# A nanobody against a YmgB/AriR family protein

An arginine stands near the start of a helix in this target, a YmgB/AriR family biofilm development regulator from Erwiniaceae. The site runs from there across a largely hydrophobic helical face to an acidic tail. Every structure and outcome described here was computed, and none was measured in an assay.

Target sequence: MPQTRVGPALQNYLDSPDEQYATEAAIIGSIVRKLVATTGHVNNRAIILALVNELESKNNPIHQDVLRNCLQIVVGHTPDENN

Starting nanobody: QVQLVESGGGLVQAGGSLRLSCAASGSISSFLAMGWYRQAPGKQRELVATIVIGGILLYADSVKGRFTISRDNAKNTVYLQMNSLKPEDTAVYYCRHVDTSSYDASSYWGQGTQVTVSS

Residues are numbered sequentially along each chain, without an antibody numbering scheme. In the starting model, the binder's CDR1 and CDR3 met that arginine, the target's Arg45. CDR2 lay against the helices, and the end of CDR3 followed the tail. Each mutant was made from the best design so far and compared with it.

## CDR3 and its neighbors

The first mutant, A105N+Y108N, came out far behind in the prediction. The binder's Ala105 had only grazed the target, while its Tyr108 had rested on the target's Glu81. Losing that ring may have mattered, but no reliable pose emerged to show it.

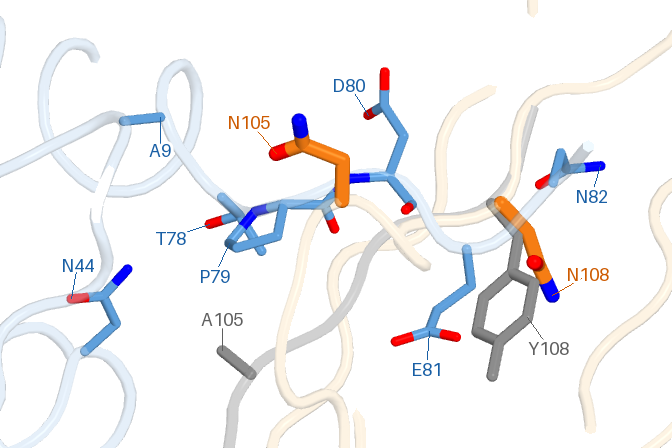
A105N+Y108N laid onto the earlier pose near target residues Asn44 and Thr78 to Asn82, with old side chains gray, new ones orange and the target's residues blue. Each close-up shows one of several predicted models, with close polar atoms joined by dashes; some don't hold up in repeat predictions, and the text doesn't count them.

Predicted affinity was also much lower for V52Y+T100N+S107M. The binder settled in a different pose, with its Tyr52 on the target's Arg33 and its Asn100 on the target's Val6. Binder Ser107 had hydrogen-bonded to the tail at Pro79, Asp80 and Glu81, whereas methionine found no lasting partner.

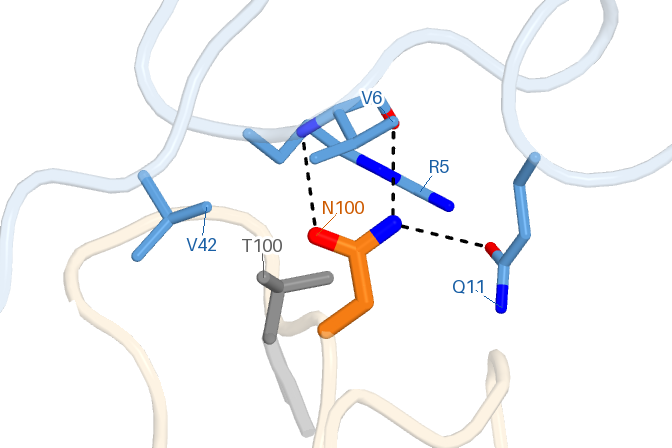
T100N, with the old binder laid onto the new pose, near the target's Arg5, Val6, Gln11 and Val42.

L57I+T100S+S106D was predicted to impair binding severely and gave no dependable pose. Binder Ser106 had hydrogen-bonded to the target's Glu81, so an aspartate there could have brought repulsion. The other substitutions altered residues touching the target's Arg68 and Arg45, and may have contributed.

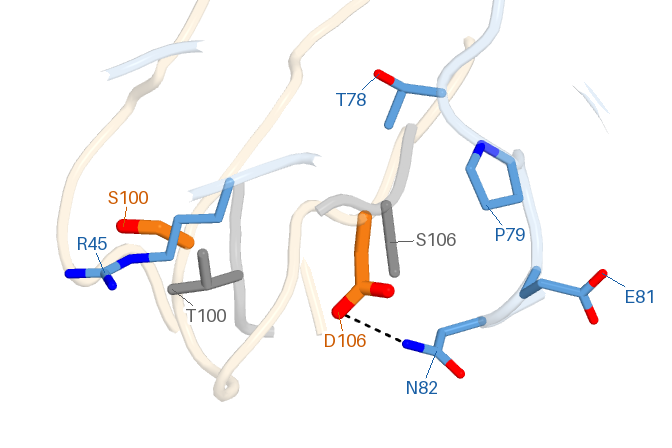
S106D and T100S near the target's Arg45, Thr78, Pro79, Glu81 and Asn82.

With T100I+D104N, computed binding went down sharply. The binder's Thr100 had lain against the target's Arg45, and its Asp104 had hydrogen-bonded to the backbone of target Asn44 and Arg45. The mutant could not be placed with confidence, leaving the cause unclear.

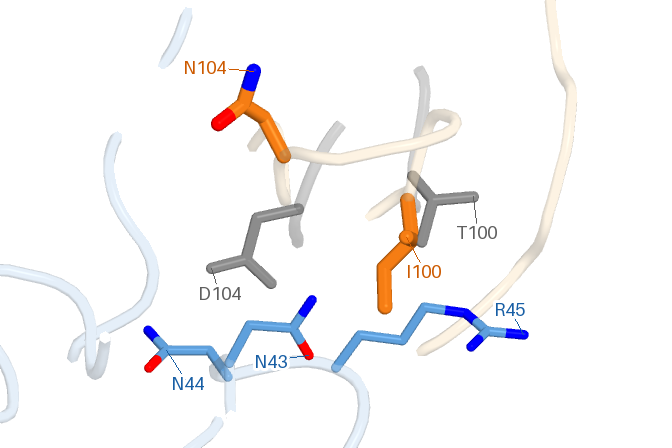
D104N and T100I laid onto the earlier pose beside the target's Asn43, Asn44 and Arg45.

## CDR2 and the helical face

V52F+T100D came out ahead in the prediction and became the best design so far. The binder's Val52 had reached only target Leu71, but phenylalanine also covered Gln72 and Val75. Binder Asp100 kept the contact with target Arg45 and added a salt bridge. Elsewhere, binder Leu32 reached target Ile48, and binder Tyr37 hydrogen-bonded to target Gln72. Fuller hydrophobic packing and charge pairing were both plausible gains, though their shares could not be separated.

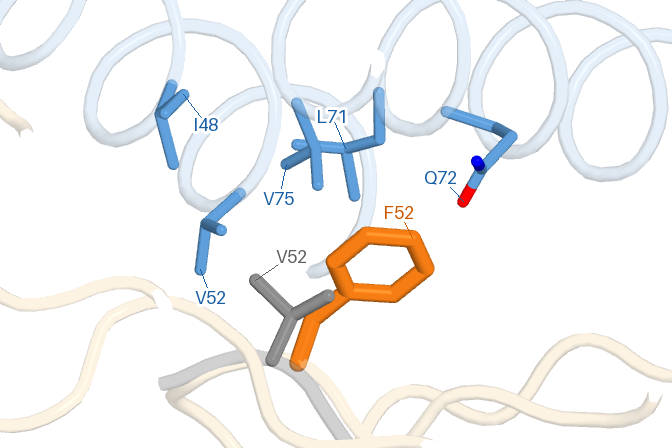
V52F among the target's Ile48, Val52, Leu71, Gln72 and Val75.

Predicted affinity fell steeply with L58Q+V98D. At binder position 58, glutamine gained a hydrogen bond to the target's Asn69 but gave up leucine's packing on Gln72. Binder Asp98 sat against the target's Val75, probably a poor setting for a charge, and binder Arg96 lost its bond to the backbone of target Thr78.

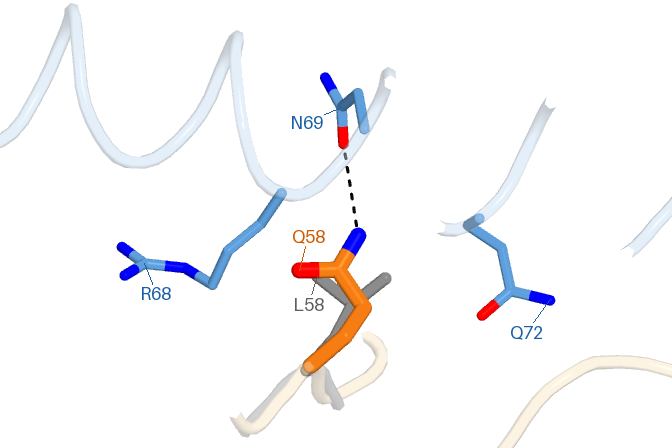
L58Q beside the target's Arg68, Asn69 and Gln72.

F52V+D100S+S106N finished far behind in the prediction. Binder residue 52 shrank back to touching only target Leu71, and binder Ser100 met target Arg45 without a salt bridge. Asn106 of the binder lay on target Glu81 much as serine had, which suggested that the first two changes mattered more.

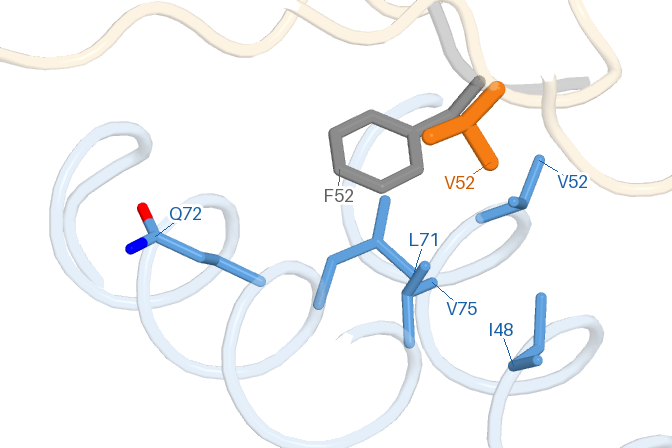
F52V among the target's Ile48, Val52, Leu71, Gln72 and Val75.

Computed binding dropped heavily for A33I+F52V+D100S too, and this time no credible pose remained. The binder's Ala33 had sat against the target's Val75. Since the previous mutant held a pose with the same changes at 52 and 100, isoleucine may have been too bulky there.

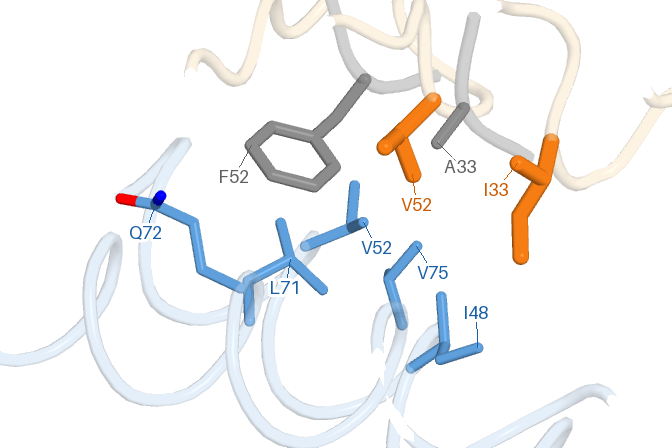
F52V and A33I near the target's Ile48, Val52, Leu71, Gln72 and Val75.

## The acidic edges and the center of the site

I28T+G54H+S106R was predicted to improve binding, and all three substitutions were carried forward. Binder Gly54 had scarcely reached the target's Glu56, whereas histidine hydrogen-bonded to it and packed against the target's Val52. Binder Arg106 lay along target Pro79 and Glu81, bringing positive charge to the acidic tail. Binder residue 28 had no stable contact before or after, making the other two the likelier contributors.

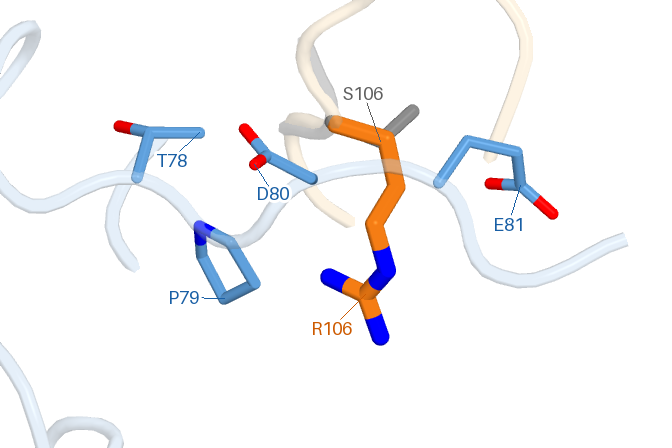
S106R beside the target's Thr78, Pro79, Asp80 and Glu81.

For F31Y+F52V+R106D, predicted affinity was lower. Binder Asp106 put a negative charge close to the target's Glu81, while valine at binder position 52 let go of target Gln72 and Val75. The binder's Tyr37 and Thr50 also lost their hydrogen bonds to that glutamine. Binder residue 31 stayed out of steady contact.

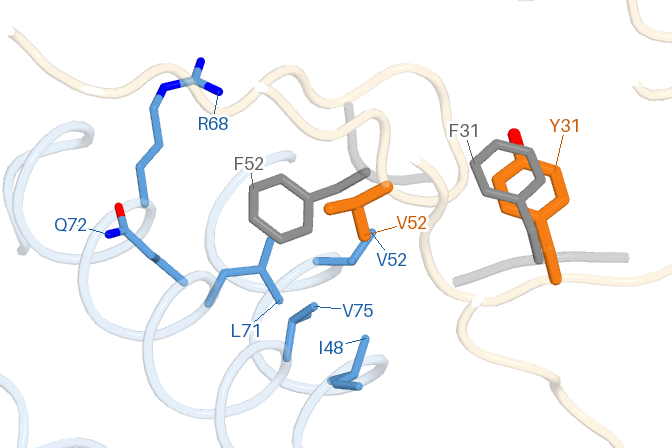
F52V and F31Y, shown with the target's Ile48, Val52, Arg68, Leu71, Gln72 and Val75.

R96K+Y108Q came out behind in the prediction. The binder's Arg96 had hydrogen-bonded to the backbone of both target Val75 and Thr78, and lysine kept only the Val75 bond. Arginine's broad guanidinium group probably spanned this spot better. Binder Gln108 still touched target Glu81, although without an aromatic surface.

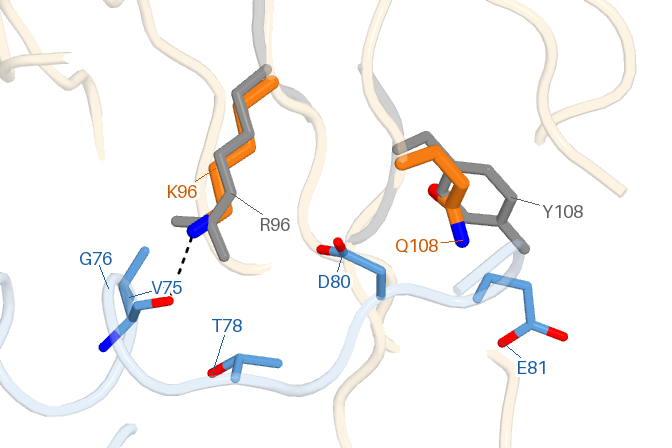
R96K and Y108Q near the target's Val75, Gly76, Thr78, Asp80 and Glu81.

F52Y+I56T sent computed binding down a long way. Binder Tyr52 stayed on target Leu71 and Val75 and hydrogen-bonded to the Gln72 backbone, but binder Thr50 lost its bond to Gln72. At binder position 56, threonine no longer reached the target's Val52 and Leu71 as isoleucine had. The new hydrogen bond apparently could not make up for the lost contacts.

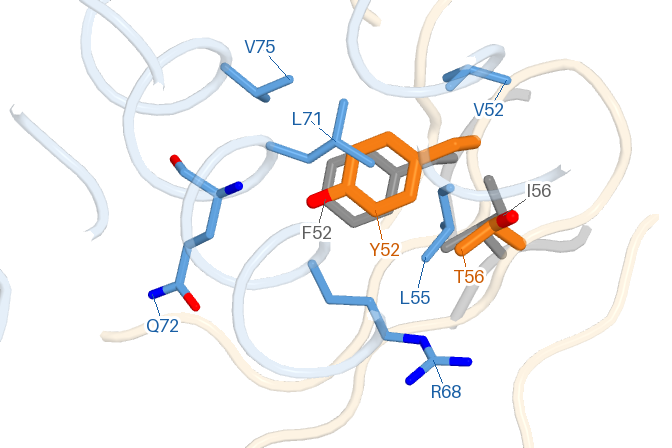
F52Y and I56T against the target's Val52, Leu55, Arg68, Leu71, Gln72 and Val75.

## The loops around Arg45 and the adjoining helices

Predicted affinity was higher with D99L+D104Q, which became the best design so far. Binder residue 99 had no steady contact in either form, and binder Gln104 merely brushed target Asn43 and Arg45, giving up aspartate's backbone hydrogen bonds. These contacts did not explain the gain. CDR3 may have settled differently, because binder Arg96 gained a salt bridge to target Asp80, while the binder's Ala105 and Ser107 packed against target Asn44 and Thr78, respectively.

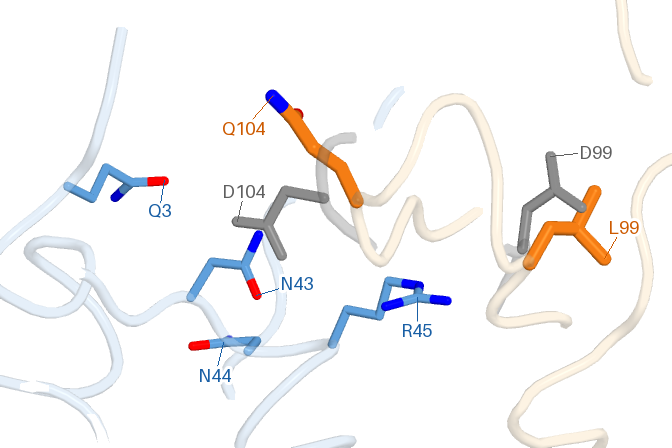
D104Q and D99L near the target's Gln3, Asn43, Asn44 and Arg45.

F52V+H54R was predicted to impair binding greatly. Binder Arg54 formed a salt bridge with target Glu56 and a hydrogen bond with Asn53. The binder's Val52, however, hardly touched the helices, and its Tyr37 and Thr50 released target Gln72. An attractive charge pair at the edge seemingly could not offset a loosened center.

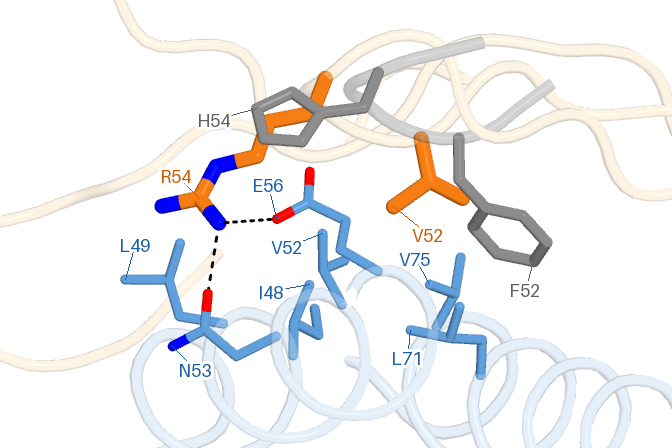
H54R and F52V near the target's Ile48, Leu49, Val52, Asn53, Glu56, Leu71 and Val75.

Computed binding went down with Y103F+Y108Q. Binder Phe103 preserved tyrosine's packing on target Arg45 and its backbone bond to Asn43. Binder Gln108 hydrogen-bonded to target Glu81 but lost contact with Asn82. The salt bridges from binder Arg96 and Arg106 to target Asp80 and Glu81 also disappeared, so the tail was the likelier source of the decline.

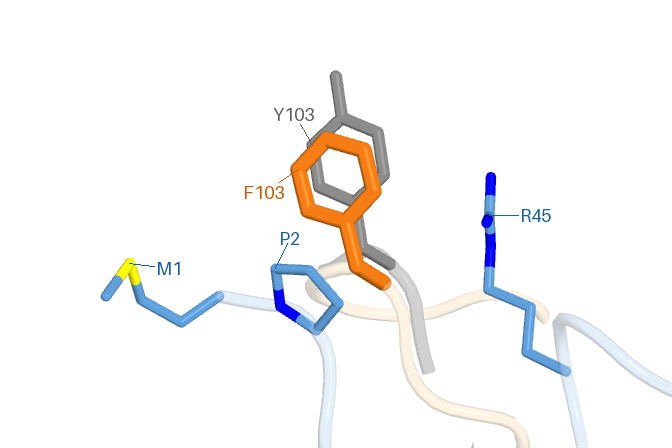
Y103F near the target's Met1, Pro2 and Arg45.

L32W+R96T fell far behind in the prediction, with no trustworthy pose. The binder's Leu32 had fitted against target Arg45 and Ile48, where tryptophan might have been crowded. A short, neutral threonine was also unlikely to replace binder Arg96's backbone bonds and its salt bridge to target Asp80.

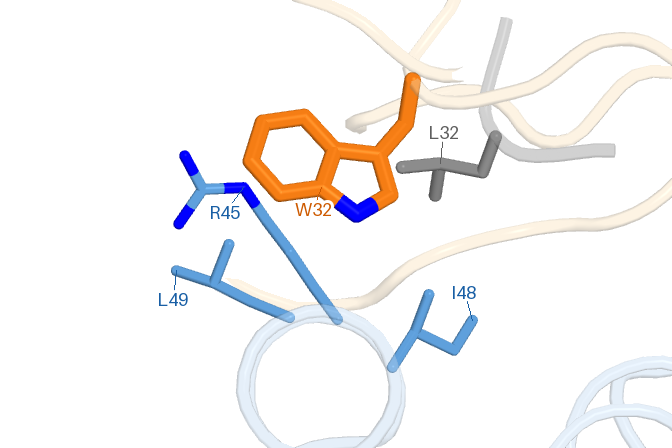
L32W beside the target's Arg45, Ile48 and Leu49.

Predicted affinity was far lower for F52V+D100S+Y103R. Binder Ser100 offered target Arg45 a hydrogen bond in place of a salt bridge. Binder Arg103 kept the backbone bond to target Asn43 but lost tyrosine's packing on Arg45. Valine at binder position 52 again touched only target Leu71, so two regions appeared to weaken together.

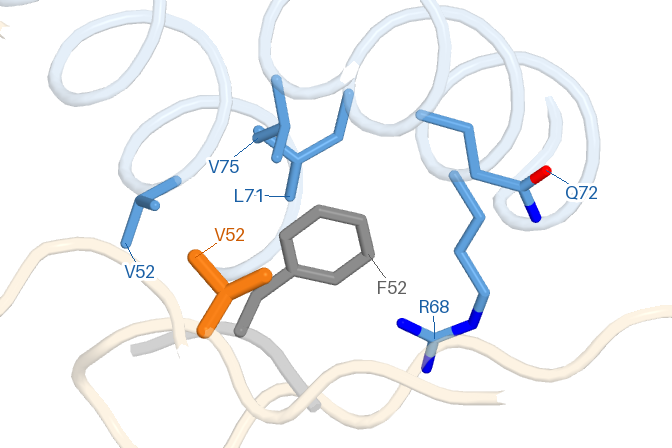
F52V among the target's Val52, Arg68, Leu71, Gln72 and Val75.

F52V+H54G+V98I lowered computed binding. Binder Ile98 packed against target Val75 and Thr78, which valine had only skimmed. However, glycine at binder position 54 surrendered histidine's contacts with target Val52 and Glu56, and the binder's Val52 left target Gln72 and Val75. Any benefit from isoleucine was hidden by the accompanying changes.

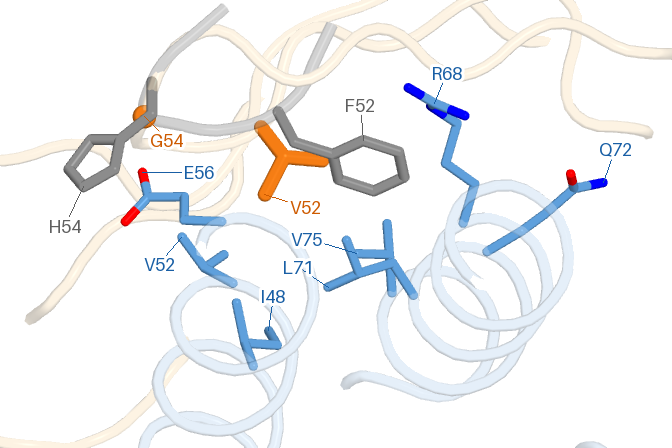
F52V and H54G near the target's Ile48, Val52, Glu56, Arg68, Leu71, Gln72 and Val75.

## The whole interface

The best design overall carried I28T+V52F+G54H+D99L+T100D+D104Q+S106R. Its predicted affinity was much higher than that of the starting nanobody, and its interface was modelled with confidence.

Final nanobody: QVQLVESGGGLVQAGGSLRLSCAASGSTSSFLAMGWYRQAPGKQRELVATIFIHGILLYADSVKGRFTISRDNAKNTVYLQMNSLKPEDTAVYYCRHVLDSSYQARSYWGQGTQVTVSS

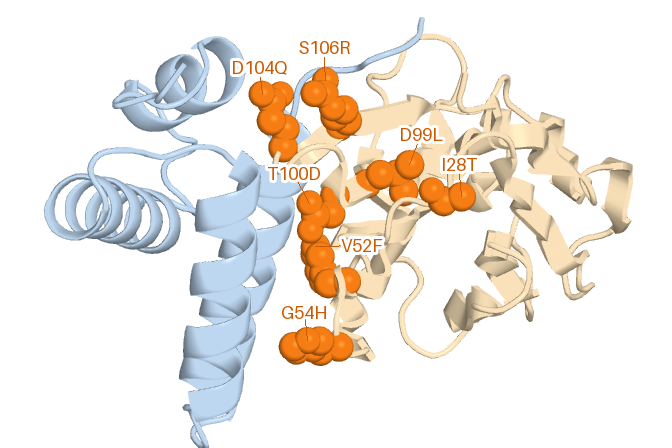
The final complex, with the target pale blue, the binder pale orange and the side chains that differ from the start as orange spheres.

Because substitutions always came in groups, the preferences at individual positions remained inferences. On the helical face, the predictions favored phenylalanine at binder position 52, covering target Leu71, Gln72 and Val75. Every mutant that restored valine fell behind, and binder Tyr37 lost its bond to target Gln72 whenever such a mutant held a pose. Around the ring, the favored designs kept a small Ala33 and hydrophobic Leu32, Ile56 and Leu58, with His54 reaching the target's Glu56.

At the target's Arg45, the predictions favored an acidic residue at binder position 100 and an aromatic ring at 103. Along the acidic tail, they favored the binder's Arg96 and Arg106 for charge pairing, Ser107 for hydrogen bonds and Tyr108 for packing. Leu99 and Gln104 belonged to the best binder without a clear direct role.

The predictions argued against negative charge beside the target's Glu81 or Val75, extra bulk at binder positions 32 and 33, and polar replacements at 56, 58 and 108. Above all, they favored keeping the hydrophobic center filled while matching the charges at its edges.